The surface this binder covers is a stretch of exposed β-strand and its flanking loops, where hydrophobic side chains sit among arginines and glutamates. It belongs to the autoproteolytic subunit of bacterial DNA polymerase V, an error-prone translesion polymerase.

Target sequence: MPEPHTIALDPRPIAADTIPYTIPVMLSKIAAGFPSPADDYIEGRLDLNEHLILHREATFILRISGWSMRDAGIFDGDEILVDRAIEPADGRIVVAALHGELTVKRLRRQNGVVSLVAENPDFSPIILQEGEECLIWGVVTRVLHKV

Starting minibinder, 66 residues: SMKVYIVYYLSAEVEKINPEKGMFAGLFKSKKEAEKYAKKLQKAYKEYNKEHPENPRTYKIREEDA

In silico complex, binder last:
């Protein structure tokens, strides 16, 4: 039996308003060896929401189940940020509503053909047909992998 | 068909930022499904448009090469 396609679950919108929270930004590189205390290396401060999120009102966090996107660094149990306001371009990783599920694939838009490609060689591309019920729902912008 | 169908919306704010493309709402290979979805969204924003007459949303479809 082939492994299940990677699906995205439980879409939740991110918070619409937040109190800005900045973290220190380290100097460009730390050479081999122990770094000095963080205050010695602070170059500036960064609000992660501003850094990571382009369209706050269109961004959702979803949970990942499955392994068909493994070679793109998206693993079972990860979370993803999906921006629904970004127009999907060729080569982007997208969430598509297909057969009642939100499946995660790389989008190919070339030569008049639209296909959804897994990042796992065990899975065949899905070529979208004109009569098919498929919506490209949003574009994956970040993967959140808990280590 | 060599086309995709993009559902998008315009509003006063969106026209200031991206008048040529509008705000993306969905990509379809099927024109029929794009039209169904655009009507669904337009209906869903009927009350919002009444409550926000300064910035109502209008959903539209454009064709693009795939």
């Amino acid at each position: 039996m082939p492994e299940p396609h990677t699906i995205a679950l439980d879409p939740r919108p991110i918070a619409a308003d937040t109190i800005p929270y900045t973290i220190p930004v380290m100097l460009s590189k730390i050479a081999a060896g122990f770094p000095s205390p963080a205050d010695d290396y602070i170059e500036g401060r960064l609000d992660l929401n501003e850094h990571l999120i382009l369209h706050r009102e269109a961004t959702f966090i979803l949970r990942i189940s499955g392994w068909s996107m493994r070679d793109a660094g998206i693993f079972d149990g990860d979370e993803i940020l999906v921006d629904r306001a970004i127009e999907p371009a060729d080569g982007r990783i997208v969430v598509a509503a297909l057969h009642g599920e939100l499946t995660v694939k790389r989008l190919r838009r070339q030569n008049g053909v639209v296909s959804l490609v897994a990042e796992n060689p065990d899975f065949s591309p899905i070529i979208l047909q004109e009569g098919e019920e498929c919506l490209i729902w949003g574009v994956v912008t970040r993967v959140l992998h808990k280590v | 068909s060599m086309k995709v169908y993009i559902v998008y919306y315009l509003s006063a704010e969106v026209e200031k930022i991206n008048p040529e493309k509008g705000m993306f709402a969905g990509l379809f290979k099927s024109k029929k499904e794009a039209e169904k979805y655009a009507k669904k969204l337009q209906k869903a924003y009927k009350e919002y448009n009444k409550e926000h007459p300064e910035n109502p949303r209008t959903y539209k479809i454009r064709e693009e090469d795939a």

Nothing here has been assayed; the structures and all effects on binding are model predictions.

At the start, the binder's second strand pairs with the target through a backbone hydrogen bond from binder Leu27 to target Ile136. Nearby, binder Phe24 lies on the target loop from Ala85 to Pro88, and binder Phe28 and Tyr37 touch target Leu135. On the binder's third strand, Arg62 and Glu64 form salt bridges with target Glu87 and Arg109, respectively. Each mutant is built on the running best, initially this design.

K21D/G26S/F28Y/S30N is predicted to make a looser binder than the running best. Beforehand, binder Lys21 and Gly26 only graze the target, Phe28 rests on target Leu135, and loop residue Ser30 hydrogen-bonds to the backbone of target Glu130. The mutant cannot be placed reliably on the target, so there are no new contacts to show which substitution does the harm.

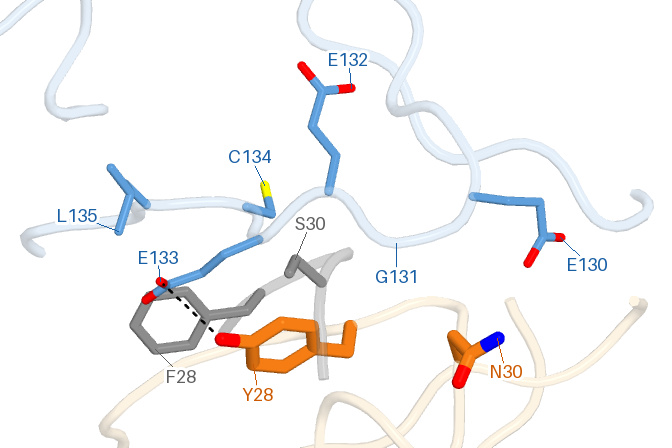
F28Y and S30N beside target Glu130 to Leu135, with old side chains in gray, new ones in orange and target residues in blue. In every panel, a dashed line is a polar contact in that particular model; the text counts only contacts that most of the models share.

Predicted affinity after F28L/E33A stands above that of the running best. Binder Leu28 keeps the contact with target Leu135. On the binder's second helix, Ala33 still touches target Glu133, but without the negative charge that Glu33 held next to it. Relief of that repulsion is a plausible reason, though the two substitutions are not tested separately. Both carry forward.

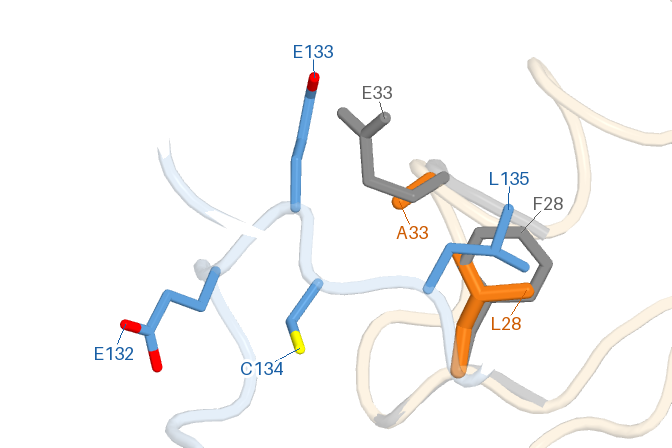
F28L and E33A with target Glu132, Glu133, Cys134 and Leu135.

For Y37K/E64L, the computed call is greatly weakened binding. Binder Tyr37, on the second helix, normally hydrogen-bonds to target Arg84 and leans on target Leu135, while binder Glu64 pairs with target Arg109. No dependable pose emerges for the mutant. Presumably lysine is unwelcome beside an arginine, and leucine cannot replace a salt bridge.

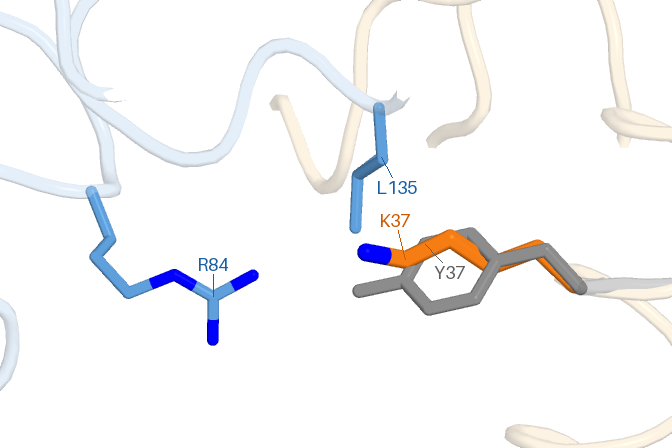
Y37K, laid onto the earlier design's pose, with target Arg84 and Leu135.

What K21E/Y37F does to modelled binding is weaken it. Binder Phe37 still meets target Leu135 but lacks the hydroxyl that bonded to target Arg84. In a binder loop, Glu21 now puts a negative charge near target Glu87. Either change could account for the loss, and a new contact between binder Ile6 and that glutamate does not make up for it.

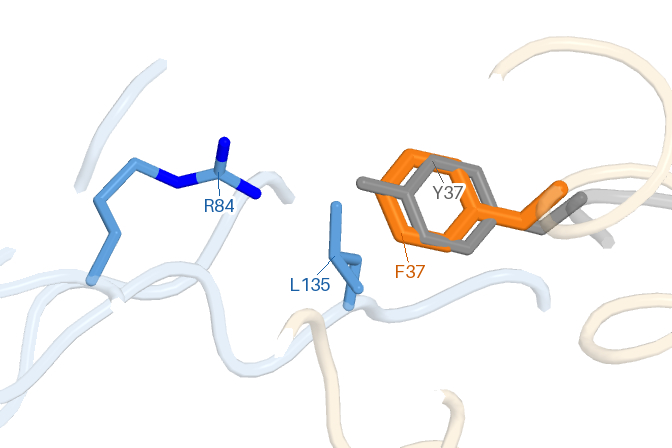
Y37F next to target Arg84 and Leu135.

For binding to the target, L27W/L28V/R62N/D65Y is predicted to be highly detrimental. In the running best, binder Leu27 fits among target Pro88, Arg109 and Ile136, and binder Leu28 touches target Leu135. Binder Arg62 pairs with target Glu87, and the backbone of binder Asp65 bonds to target Arg109. Crowding by tryptophan and loss of the arginine's charge are both suspects, but the mutant's placement is too uncertain to tell.

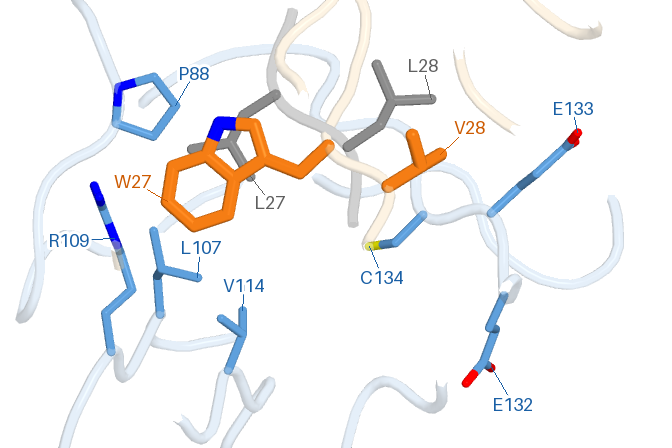
L27W and L28V amid target residues including Pro88, Arg109, Val114 and Cys134.

V4S/Y37S is expected to make a much looser binder than the running best. Val4, on the binder's first strand, only brushes target Arg109 and Val114, although it may help hold the binder's own fold. Serine at binder position 37 is probably too short to reach target Arg84 and Leu135 as tyrosine does. With no trustworthy pose, both explanations remain guesses.

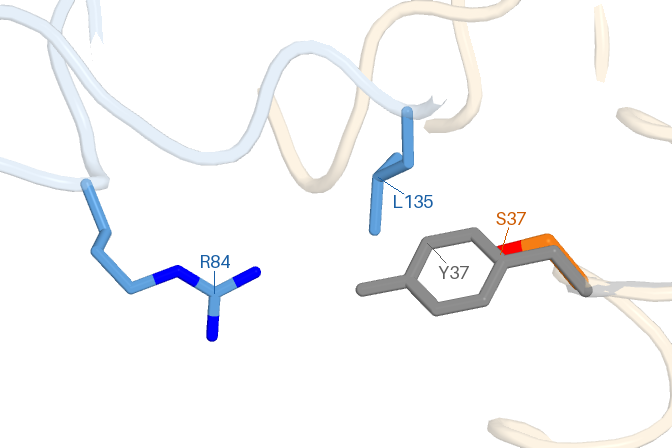
Y37S, superimposed on the earlier design's pose, with target Arg84 and Leu135.

Computed affinity after K29V stands far above that of the running best. In the loop after the binder's second strand, Lys29 lay against target Val114 and Leu128. Valine keeps those contacts, adds target Glu132 and makes a backbone-to-backbone hydrogen bond with target Gly131. Binder Met2 also settles onto target Val114 and Leu128, exchanging its packing against target Gly112 for a backbone hydrogen bond, while binder Ala25 loses a backbone bond to target Arg84. A compact, uncharged side chain seems to suit this hydrophobic patch and let the backbones approach. K29V is kept.

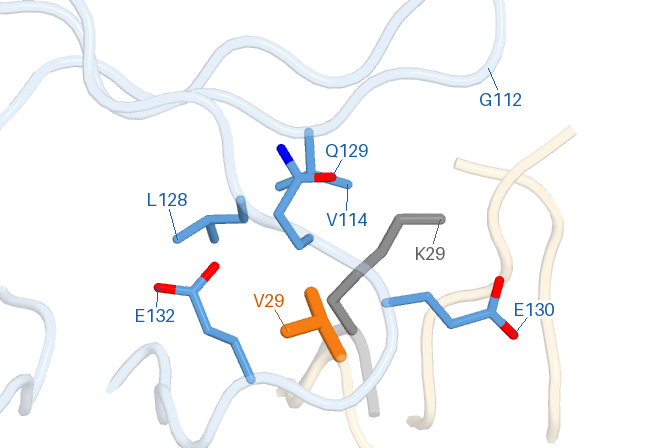
K29V with target Gly112, Val114, Leu128 and Glu132 among the residues drawn.

For V4I, the predicted call is essentially unchanged binding. Isoleucine, like valine, only skims target Arg109 and Val114, so the extra carbon finds little to do. Binder Leu27 and Asp65 lose their contacts with target Arg109 at no evident cost. The running best retains Val4.

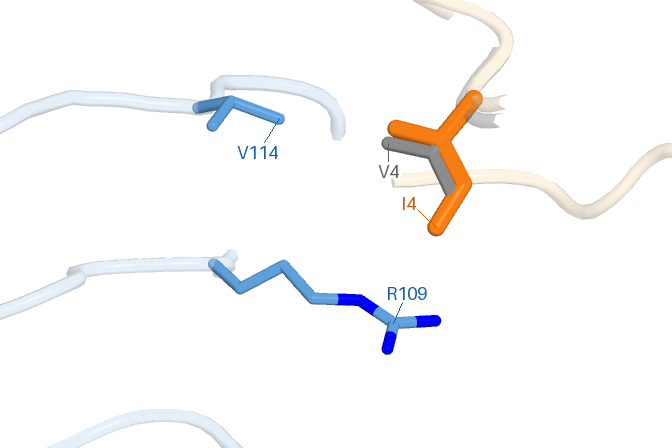
V4I near target Arg109 and Val114.

What F24V/L27V does to predicted binding is weaken it severely. Both positions lie on the binder's second strand, where Phe24 covers target Ala85 to Pro88 and Leu27 reaches target Pro88, Arg109 and Ile136. The mutant has no convincing bound arrangement. Shrinking both side chains probably strips too much packing from around the proline.

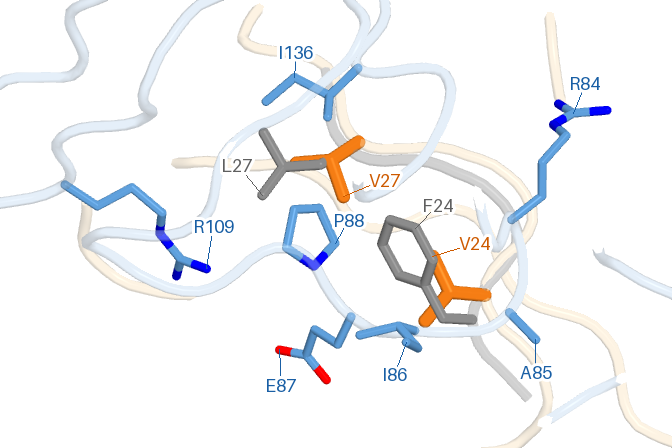
F24V and L27V with target Arg84 to Pro88, Arg109 and Ile136.

For modelled binding, E15K/I17R/L27K/V29Y is strongly detrimental. Positions 15 and 17, on the binder's first helix, make no lasting target contact before or after. Binder Lys27 keeps the strand pairing and bonds to the backbone of target Pro88, but leaves target Arg109. Binder Tyr29 trades target Glu132 for Ile136. The binder also loses the Met2 backbone bond and the Glu64 salt bridge. A positive charge near the target's arginine and extra bulk at position 29 could each disturb the fit.

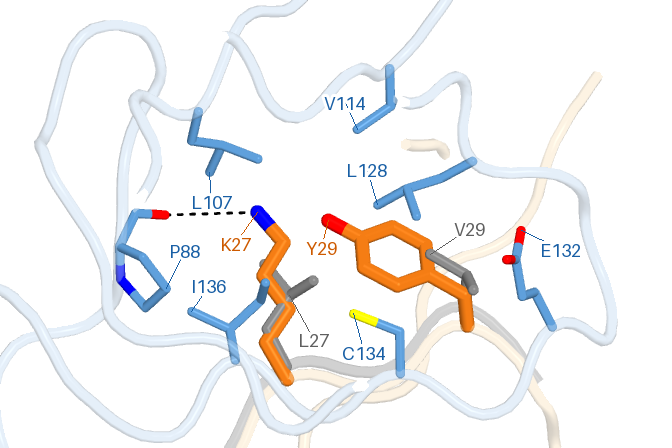
V29Y and L27K with target residues including Pro88, Val114, Leu128 and Ile136.

Y5F/I6Y/V29L/S30P makes, by prediction, a far looser binder than the running best. On the binder's first strand, Phe5 has no stable target contact, while Tyr6 gains contacts with target Glu87 and Arg109. Binder Leu29 loses target Glu132 and moves its backbone bond from target Gly131 to Cys134, and binder Pro30 touches target Gly131 and Glu133. The shifted bond suggests that the loop sits differently, which may outweigh the gains, including a salt bridge from binder Lys36 to target Glu133.

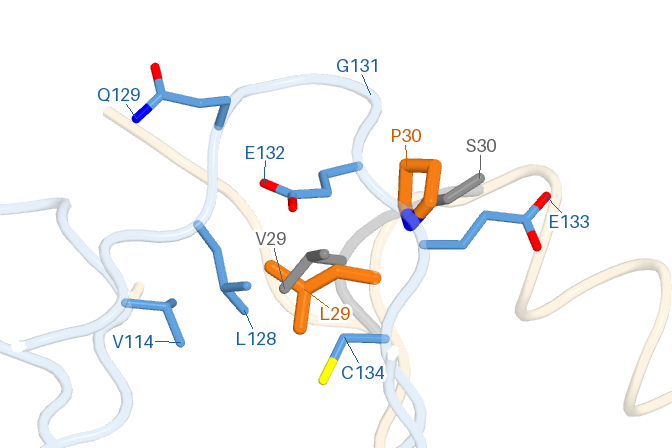
V29L and S30P beside target Val114, Leu128 and Gly131 to Cys134.

Expected affinity after F24W stands below that of the running best. The larger ring reaches target Arg84, Ile136, Trp137 and Gly138 but gives up Ala85 and Ile86. Binder Ala25 regains its backbone bond to target Arg84, yet binder Leu27 comes off target Pro88. Tryptophan apparently buys its wider reach by disturbing packing that matters more.

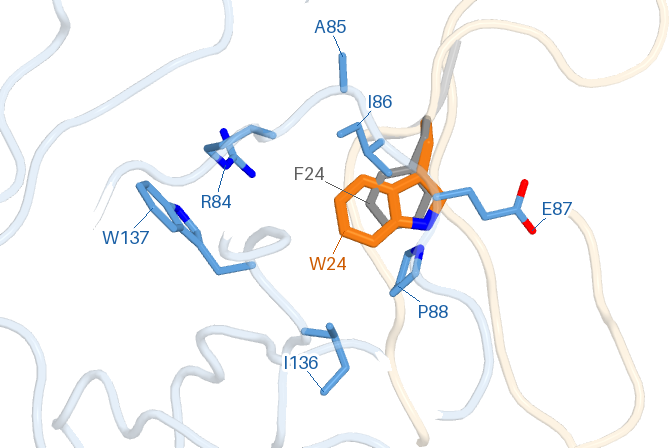
F24W against target Arg84 to Pro88, Ile136 and Trp137.

For L27V alone, the computed call is sharply weakened binding. Binder Val27 keeps the backbone bond to target Ile136 and still touches it and Pro88, but no longer reaches target Arg109. That contact also disappears harmlessly with V4I, so its loss hardly explains the drop. More likely the shorter, β-branched side chain fills this space less snugly.

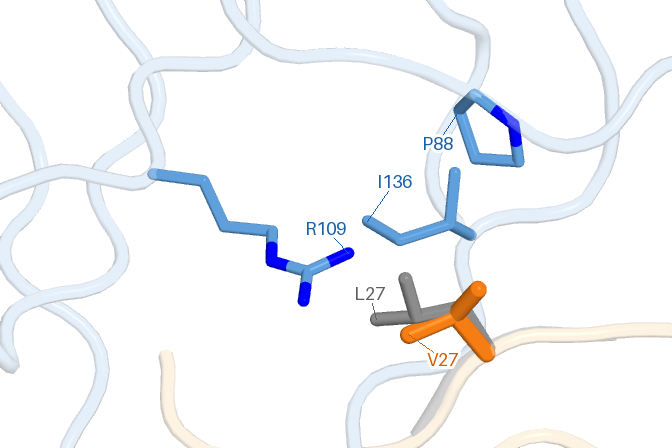
L27V with target Pro88, Arg109 and Ile136.

What V4K/I6V/L28F/V29Y does to predicted binding is weaken it greatly. Binder Lys4 grazes target Glu87, binder Val6 rests against it, and binder Phe28 keeps target Leu135. Binder Tyr29 holds its backbone bond but loses target Glu132. As in the earlier mutant containing V29Y, the binder's Met2 backbone bond and Glu64 salt bridge both go. That recurrence casts suspicion on the tyrosine without isolating it.

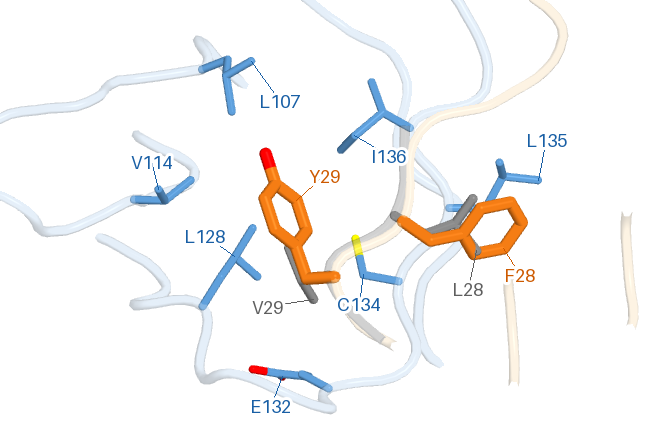
V29Y and L28F with target residues including Val114, Leu128, Glu132 and Leu135.

For binding to the target, L28V is computed to be detrimental. Valine still touches target Leu135, but its binder neighbour Val29 loses target Leu128. A shorter, branched residue on the strand may shift the adjoining loop enough to spoil its seating.

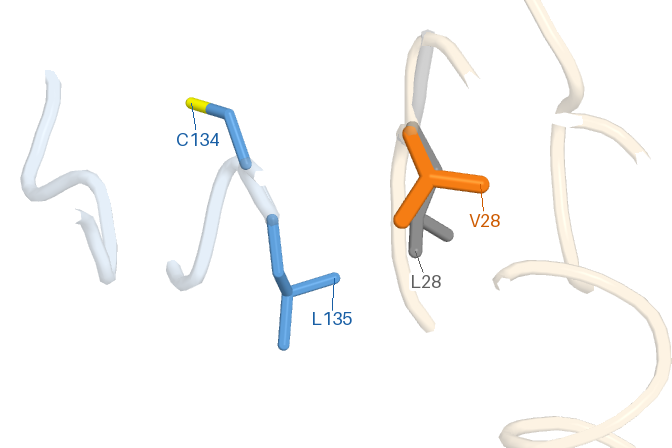
L28V beside target Cys134 and Leu135.

E64W is predicted to give a looser binder than the running best. It removes a negative charge near target Glu87, but also the salt bridge to target Arg109, which the tryptophan scarcely reaches. Binder Asp65 loses its backbone bond to that arginine too. The salt bridge seems to be worth more than the nearby repulsion costs.

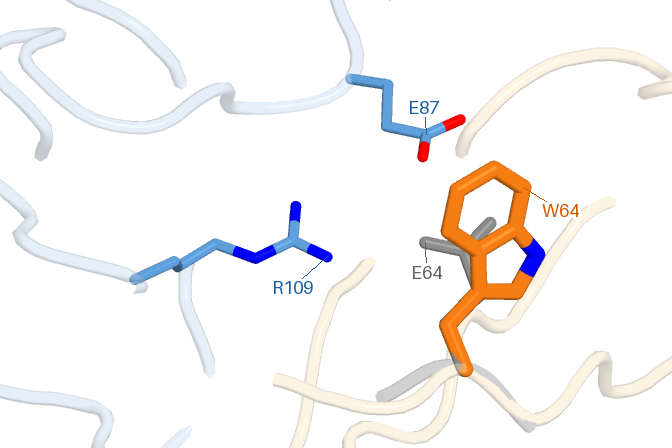
E64W with target Glu87 and Arg109.

Modelled affinity after V4I/I6L/F24H/E54D stands above that of the running best. Binder Leu6 now packs against target Glu87, which Ile6 only brushed, and binder Met23 picks up target Ala85. Binder His24 covers the same target loop as phenylalanine, so a small polar ring appears acceptable there. Binder Ile4 remains marginal, and loop residue Asp54 has no persistent target contact. Since V4I alone is neutral, positions 6 and 24 are the likelier contributors, but neither is isolated. All four substitutions carry forward.

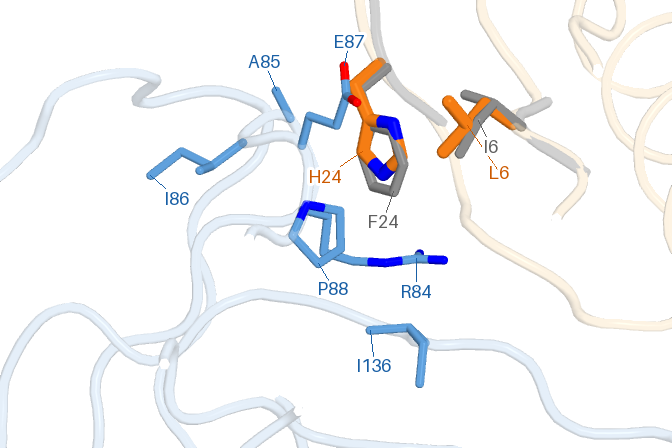
F24H and I6L with target Arg84 to Pro88 and Ile136.

For K21R/L28M/Y37M/A66H, the predicted call is much weaker binding. Binder Arg21 gains a salt bridge to target Glu87 while binder Arg62 loses its own. Likewise, the binder's terminal His66 gains a backbone bond to target Gly112, plus contacts with target Arg109 and Val114, while binder Met2 loses its bond to that glycine. Both new methionines touch target Leu135, but the hydrogen bond from position 37 to target Arg84 is gone. The additions seem largely to displace existing interactions.

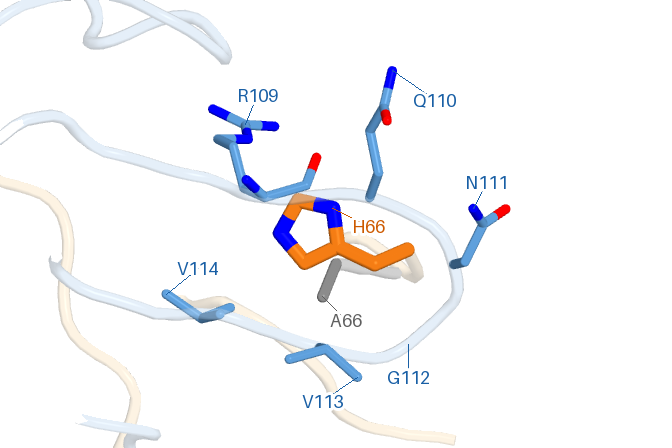
A66H alongside target Arg109 to Val114.

The best design overall is therefore V4I/I6L/F24H/F28L/K29V/E33A/E54D. It is predicted to bind far better than the start, and its interface is modelled with confidence.

Final sequence: SMKIYLVYYLSAEVEKINPEKGMHAGLLVSKKAAEKYAKKLQKAYKEYNKEHPDNPRTYKIREEDA

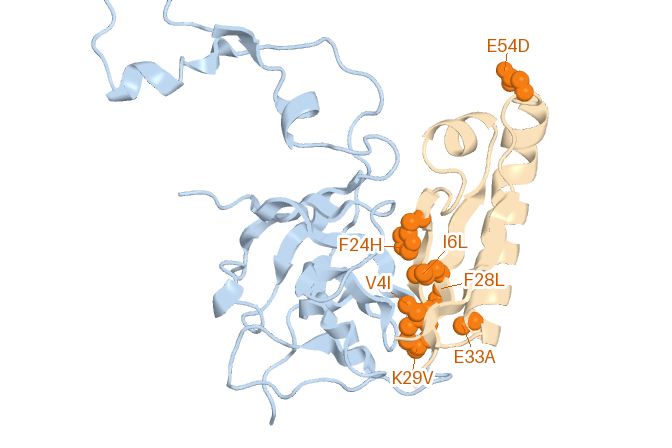
The final complex, with the target in pale blue, the binder in pale orange and side chains that differ from the start as orange spheres.

Against this target, the predictions favor a binder strand paired with target Ile136 and flanked by side chains of closely matched size. Binder position 27 prefers leucine against target Pro88 and Ile136, and position 28 prefers leucine against target Leu135; valine is worse at both. At binder position 29, valine gives the clearest single gain, sitting on target Val114 with its backbone bonded to target Gly131. Binder position 24 does well with a modest ring, histidine or phenylalanine, over the target's Ala85 to Pro88 loop.

Around that core, the predictions favor keeping binder Tyr37 for target Arg84 and Leu135, binder Glu64 for target Arg109, and binder Arg62 for target Glu87, although only Glu64 is tested alone. They disfavor tryptophan at binder positions 24 and 64. On the weaker evidence of combined substitutions, they also argue against bulky residues at position 29, charge or extra bulk at position 27, acids facing the target's glutamates without a compensating salt bridge, and new contacts that compete for a partner the binder already holds.